Q: The target is the SEL1L adaptor subunit of ERAD E3 ubiquitin ligase.

Target sequence: MTSHYHFYGYGTDVDYETAVIHYRLASEQQHSAQAMFNLGYMHEKGLGIKRDIHLAKRFYDMAAEASPDAQVPVFLALCKLGLVYTLHYLQDLNVSSLL

Starting minibinder: SRLEELIEVVRAMLEIARSFAEAYEEAVEEEGEEDDEGSARVLKAIDSLIEVLEDLLEKLEEAEENGGEDGLEDIRVAILKAKTLRRIILENLP

Predicted complex (target, then binder):
Amino acid sequence: MTSHYHFYGYGTDVDYETAVIHYRLASEQQHSAQAMFNLGYMHEKGLGIKRDIHLAKRFYDMAAEASPDAQVPVFLALCKLGLVYTLHYLQDLNVSSLL
Amino acid sequence: SRLEELIEVVRAMLEIARSFAEAYEEAVEEEGEEDDEGSARVLKAIDSLIEVLEDLLEKLEEAEENGGEDGLEDIRVAILKAKTLRRIILENLP
Repeated sequence: MTSHYHFYGYGTDVDYETAVIHYRLASEQQHSAQAMFNLGYMHEKGLGIKRDIHLAKRFYDMAAEASPDAQVPVFLALCKLGLVYTLHYLQDLNVSSLL
Repeated sequence: SRLEELIEVVRAMLEIARSFAEAYEEAVEEEGEEDDEGSARVLKAIDSLIEVLEDLLEKLEEAEENGGEDGLEDIRVAILKAKTLRRIILENLP
């Protein structure tokens, strides 16, 4: 159901900037949910483009709207982002300052 | 208050963790990956994280009711456990 919605970077010298261009074209011209999902991941990690969590979320949401097959992988990706960023809050917390 | 704000953050984290555990477990079963050690580590760690967050929420709510300082060491320990479980989860996700 969900396993084929993974980011595919081949080899050690992948040209992420070129991949972003190709995924943008596929997203815009073919409404490709896979391309939208891959753009979400690339924005999340800053691969070939500036890291931008808000755009990552938008592209993940677009992927889920474009295909029912993307709905579960998008949900998992968004939950992972939520766990990463809310758990990060705890790492910086000074417990004594709560009071 | 800062304590009330933390309680709301922990509640949100718990909701996300529970939703993730359910969806991830279902995805692992559908893909036939129950025997994969990476998937098993994620499932174990997220279940443990849920337990730690539930305990943390209880301790925070008790501190709020009691006017503050009671249980701070237990809260500190629970936060350290959550940090460790976060690292394990992140290291084993694709």

A: All the structures and binding changes discussed here are computed predictions, not measurements.

Q: What does E69K, in a binder loop, do?

A: Predicted affinity stays about the same, so the starting design remains the running best. Glu69 lies against the target's Leu99. The mutant has no reliable pose, so how the reversed charge is accommodated is unclear.

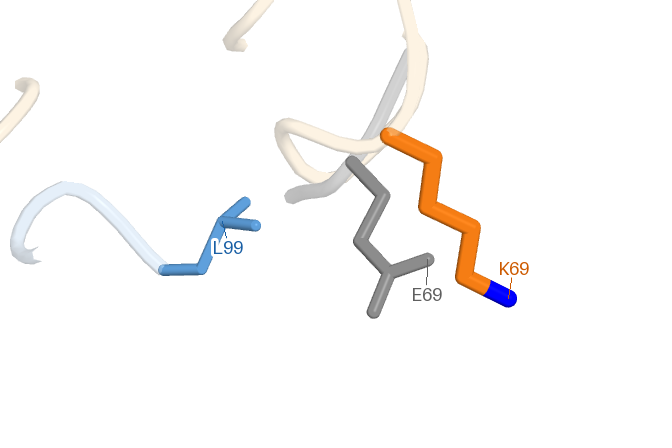
E69K beside target Leu99, with the old side chain gray, the new one orange and target residues blue. Here and below, any dashes link polar atoms that lie close in one sampled model; the text follows the consensus of the predictions, so the two can differ.

Q: What about A23G/L93F?

A: The pair is predicted to impair binding. The binder's Ala23, in helix 1, touches target Phe75, and its loop residue Leu93 meets target Lys80. Glycine may loosen the helix, or phenylalanine may fit poorly, but the mutant's pose is uncertain and neither swap can be singled out.

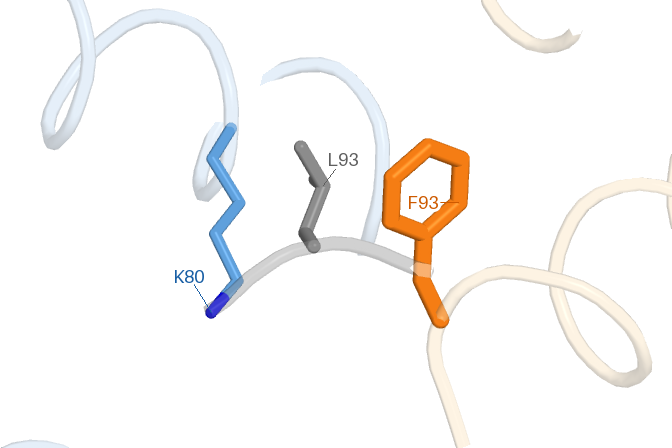
L93F near target Lys80, overlaid on the earlier design's pose.

Q: And I75Q, in the binder's helix 3?

A: This mutant is expected to be a weaker binder. Ile75 rests on target Val95, and polar glutamine probably suits that greasy neighbor less well, though no dependable pose confirms it.

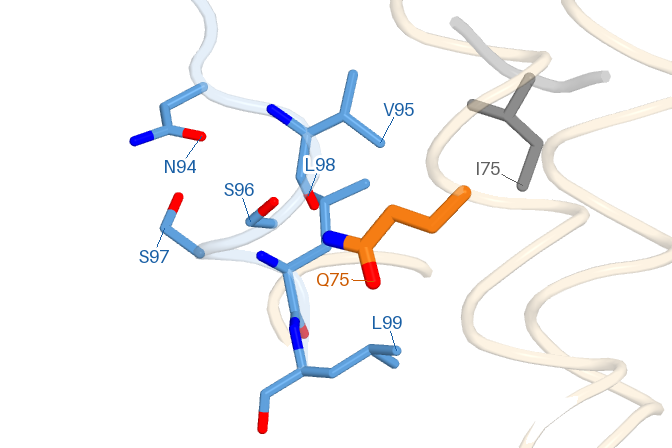
I75Q overlaid on the earlier pose, with target residues Asn94 through Leu99.

Q: How does E30T, in helix 1, fare?

A: It is computed to be neutral. Neither glutamate nor threonine keeps a lasting contact with the target from here.

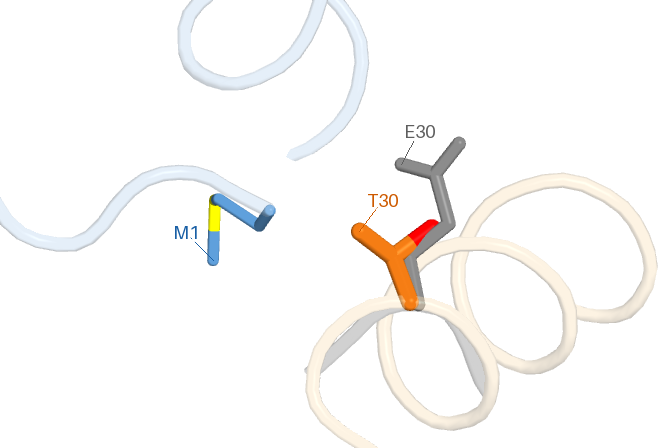
E30T shown with target Met1.

Q: What happens with R76A, in helix 3?

A: Predicted affinity decreases. Binder Arg76 only grazes the target's Val95 and Ser96, and the mutant cannot be placed with confidence, so the contacts do not explain the loss.

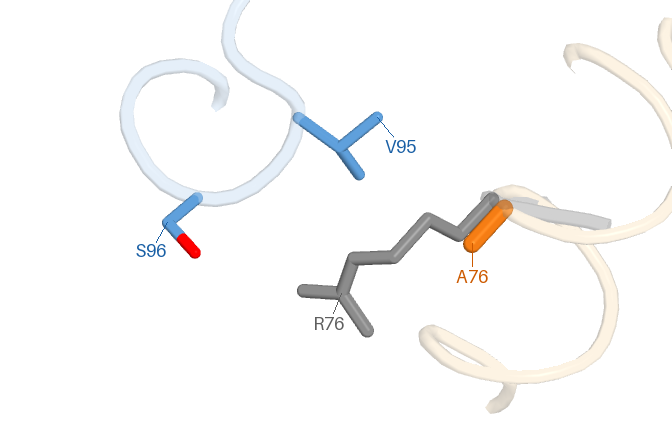
R76A overlaid on the earlier pose, near target Val95 and Ser96.

Q: What about A23V/E30W, both in helix 1?

A: The pair is predicted to improve binding and becomes the running best. Where alanine reaches only target Phe75, Val23 also reaches Leu76, plausibly filling out that hydrophobic patch. Trp30 finds no steady partner, though neither swap is tested alone. Elsewhere, binder Val9, Tyr24 and Arg76 pick up target Thr86, Leu76 and Val95 respectively, while binder Ile79 loses target Leu90.

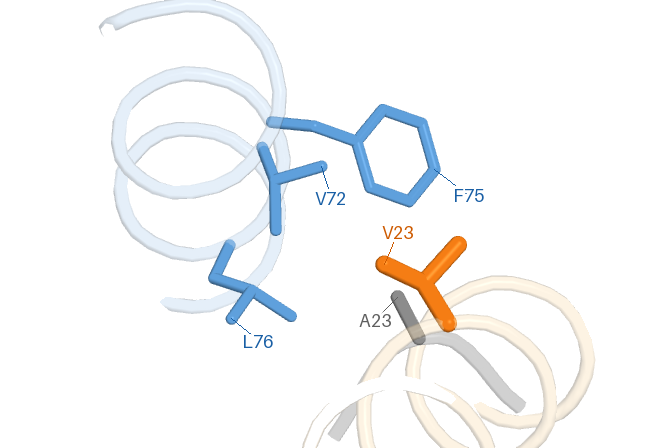
A23V with target Val72, Phe75 and Leu76.

Q: On that background, what does K83H do in helix 3?

A: Predicted binding hardly moves, and the swap is not kept. Binder Lys83 touches target Leu90, whereas histidine lies against target Gln91 and hydrogen-bonds to it. A new hydrogen bond need not bring a gain, since both partners give up bonds to water.

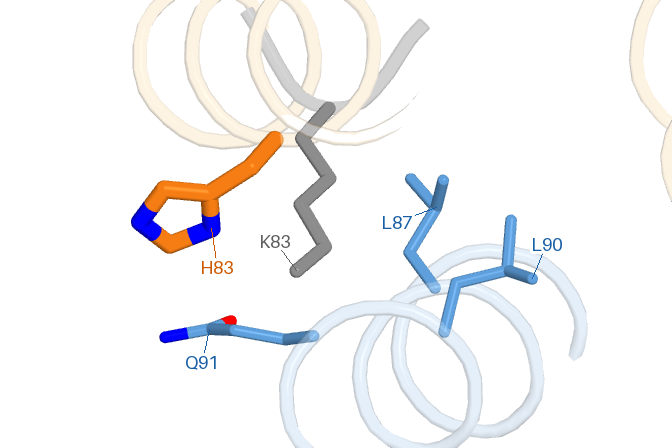
K83H with target Leu87, Leu90 and Gln91.

Q: And E5V/V23W, in helix 1?

A: This is predicted to destabilize the complex. Binder Glu5 just brushes target Tyr89, while Val23 sits against target Phe75 and Leu76. Tryptophan may be too large for that spot, but with two swaps and no trustworthy pose, this is a guess.

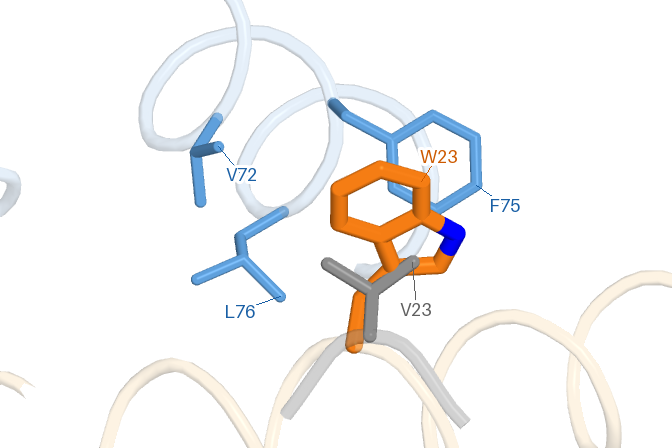
V23W with target Val72, Phe75 and Leu76.

Q: What comes of R86L, in helix 3?

A: Predicted affinity increases greatly, making this the new running best. Binder Arg86 lies across target Leu83 and Leu87 and hydrogen-bonds to the backbone of Leu83. Leucine gives up that bond but keeps both neighbors, probably sparing the cost of burying a charge among hydrophobic side chains. Binder Ile79 also regains target Leu90, and the binder's own Leu90 reaches target Leu83.

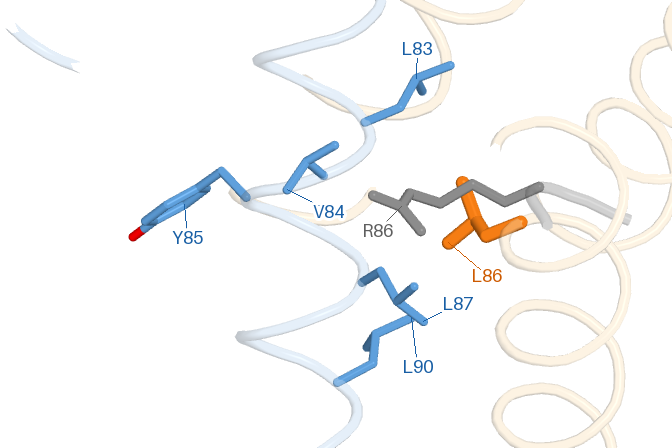
R86L with target Leu83, Val84, Tyr85, Leu87 and Leu90.

Q: With R86L carried forward, what about L6A in helix 1?

A: It is computed to make little difference and is left behind. Leu6 nestles against target Leu93 and Leu98, while alanine only skims Tyr89 and Leu98. New contacts elsewhere, such as binder Met13 with target Tyr89, may compensate.

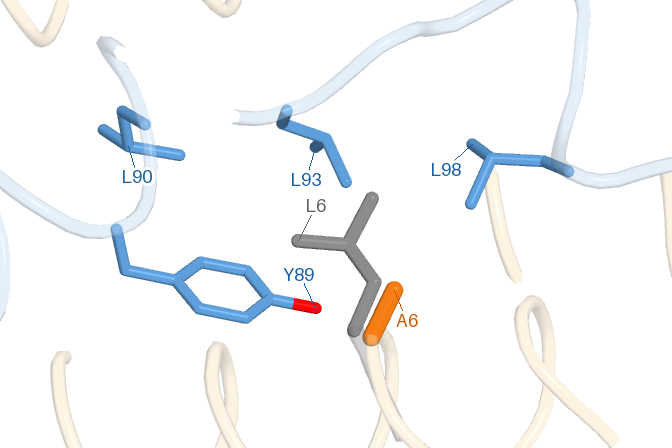
L6A with target Tyr89, Leu90, Leu93 and Leu98.

Q: And E69A, in the loop?

A: Predicted affinity is essentially unchanged, so the running best stands. Alanine retains only a faint touch on target Leu99. Together with E69K, this suggests that the glutamate's contact there contributes little.

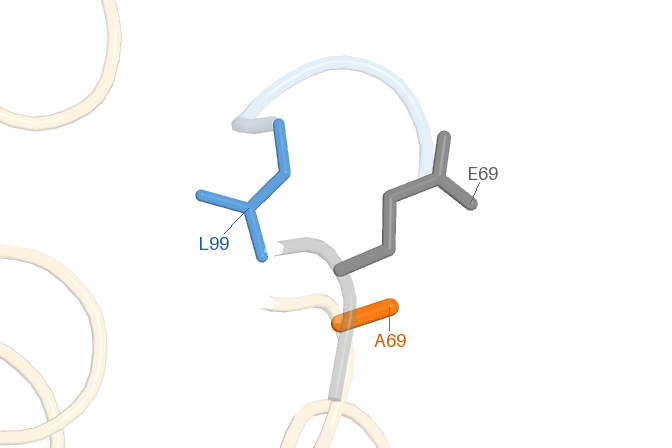
E69A beside target Leu99.

Q: How does I79Y, in helix 3, turn out?

A: It is computed to be unfavorable. Ile79 touches target Leu90, and tyrosine adds Leu87 and a hydrogen bond to Gln91. However, binder Arg76 loses target Val95, and binder Lys83 loses target Leu90 and Gln91. The ring seems to displace its neighbors, at a cost that new helix 1 contacts do not repay.

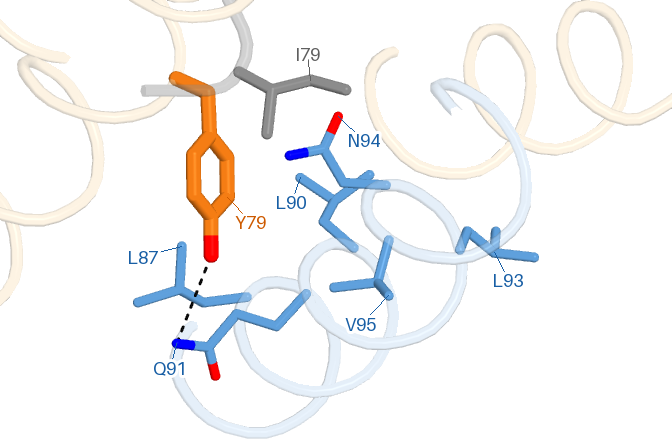
I79Y among target residues including Leu87, Leu90, Gln91 and Val95.

Q: What about S19V/Y24E, in helix 1?

A: The mutant is expected to be a weaker binder. Valine meets target Phe75 just as serine does, but glutamate abandons Tyr24's contact with target Leu76. Binder Ile16 also comes away from target Gly82 and Leu83. Trading a ring for a charge beside leucine is a plausible cause, though the valine may share the blame.

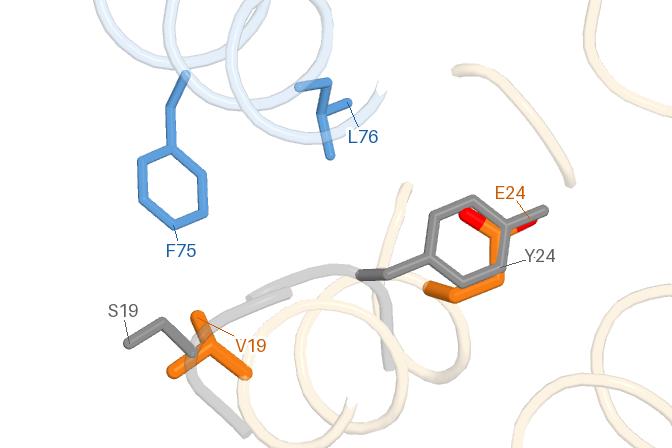
S19V/Y24E with target Phe75 and Leu76.

Q: And I79W/P94Y, in helix 3 and at the binder's C-terminus?

A: Predicted affinity decreases sharply, and the pose shifts. Trp79 meets target Gln91 instead of Leu90, and binder Arg76 and Lys83 lose the same contacts as with I79Y. Pro94's backbone hydrogen bond to target Lys80 disappears, while Tyr94 touches target Phe37, Tyr41, Ala77 and Lys80 and bonds to the Ala77 backbone. Crowding at binder position 79 may outweigh these additions, but the swaps are not separated.

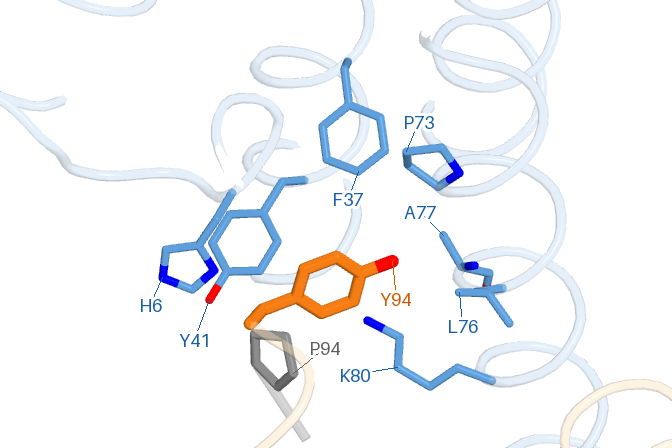
P94Y with target residues including Phe37, Tyr41, Ala77 and Lys80.

Q: What does E5Y/L93P do?

A: It is predicted to impair binding. Binder position 5 contacts target Tyr89 either way. In the binder's tail, proline loses Leu93's hold on target Lys80, and the backbone hydrogen bond from Pro94 goes too. That points to a disturbed tail without clearing E5Y.

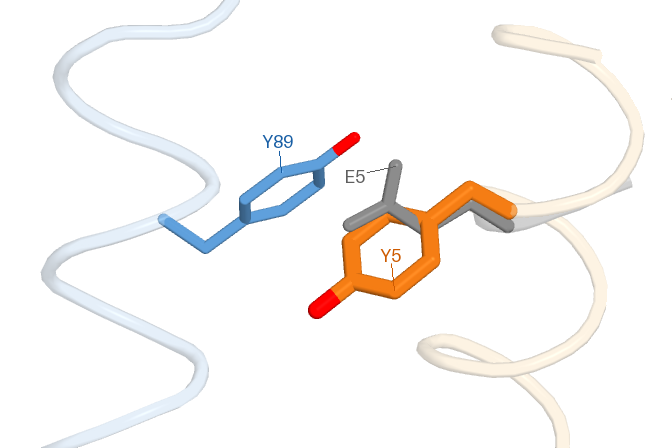
E5Y beside target Tyr89.

Q: How about E5Q/K83V?

A: The complex is predicted to be about as stable, and neither swap is kept. Gln5 eases away from target Tyr89, while Val83 retains lysine's contacts with target Leu87, Leu90 and Gln91. The positive charge there appears dispensable.

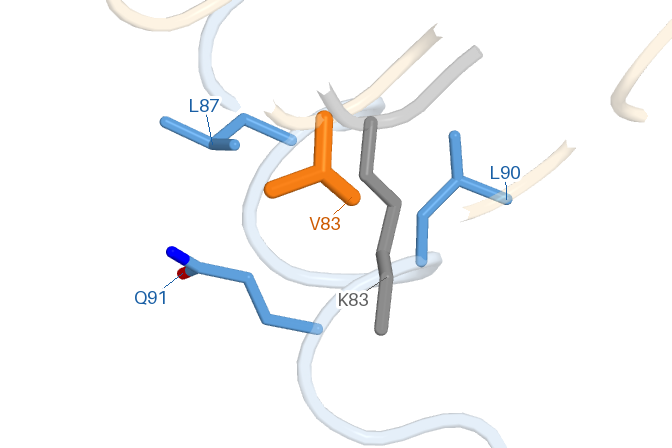
K83V with target Leu87, Leu90 and Gln91.

Q: And L72I/L86A, both in helix 3?

A: This mutant is expected to bind about as well, leaving the running best in place. Ile72 keeps target Leu99 and adds Val95, while Ala86 keeps target Leu87 but loses Leu83. The predicted gain from R86L may therefore owe more to removing arginine than to leucine's bulk, unless L72I masks a loss.

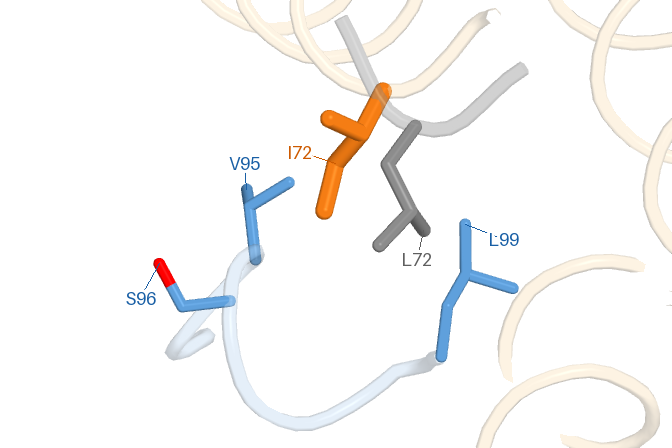
L72I with target Val95, Ser96 and Leu99.

Q: What happens with L3Y/K83L?

A: The pair is computed to be neutral and is not adopted. In helix 1, Tyr3 drops leucine's glancing contact with target Leu98, which binder Leu6 also loses. Binder Leu83 still meets target Leu90 and Gln91, though not Leu87, again suggesting a tolerant position.

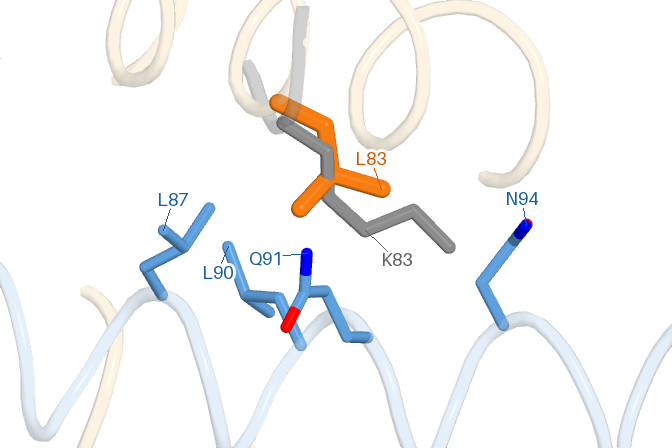
K83L with target Leu87, Leu90, Gln91 and Asn94.

Q: What about I16L/I79W?

A: It is predicted to destabilize the complex severely, with a shifted pose. In helix 1, Leu16 keeps target Gly82 and Leu83 but loses Cys79. Binder Trp79 spreads over target Leu87, Leu90 and Gln91, while binder Met13 and Lys83 lose that Leu90, and Arg76 loses target Val95. This fits crowding by a large ring, although I16L may contribute.

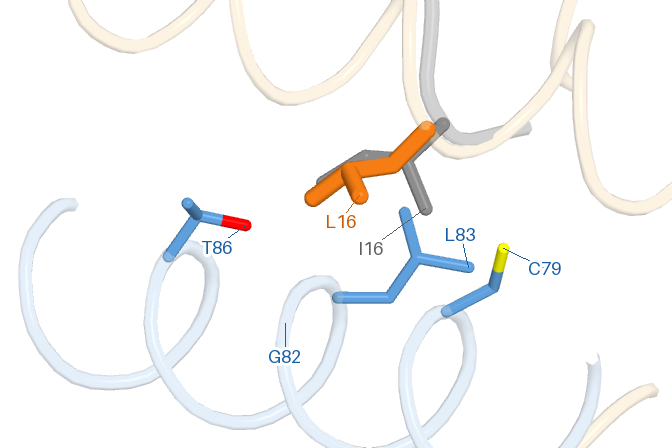
I16L with target Cys79, Gly82, Leu83 and Thr86.

Q: Which design comes out best overall?

A: The one carrying A23V/E30W/R86L, which is expected to be a much stronger binder than the start and has a confidently modelled interface.

Final sequence: SRLEELIEVVRAMLEIARSFAEVYEEAVEWEGEEDDEGSARVLKAIDSLIEVLEDLLEKLEEAEENGGEDGLEDIRVAILKAKTLLRIILENLP

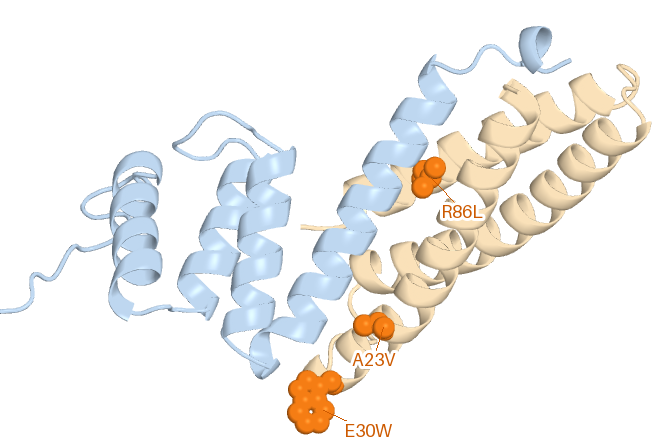
The final complex, with the target pale blue, the binder pale orange and the side chains that differ from the start as orange spheres.

Q: What does this target want from a binder?

A: The predictions favor two helices that cover the target's mostly hydrophobic stretch from Phe75 to Leu99. On binder helix 1, nonpolar Met13 and Ile16 cover the middle, while Phe20, Val23 and Tyr24 gather around target Leu76. Valine appears to suit binder position 23, as mutants with glycine or tryptophan there fare worse, though each has a second swap.

On the binder's helix 3, the clearest preference is for a nonpolar residue such as leucine in place of Arg86, facing target Leu83 and Leu87. The predictions also favor keeping the binder's Ile75, Arg76 and Ile79, and probably its Leu93 and Pro94 against target Lys80. Binder positions 6, 30, 69 and 83 look tolerant.

They argue against aromatic rings at binder position 79, glutamine at 75 and, less certainly, a charge at 24 or proline at 93. Side chains that fit alongside their neighbors are favored over larger ones that gain contacts by displacing them.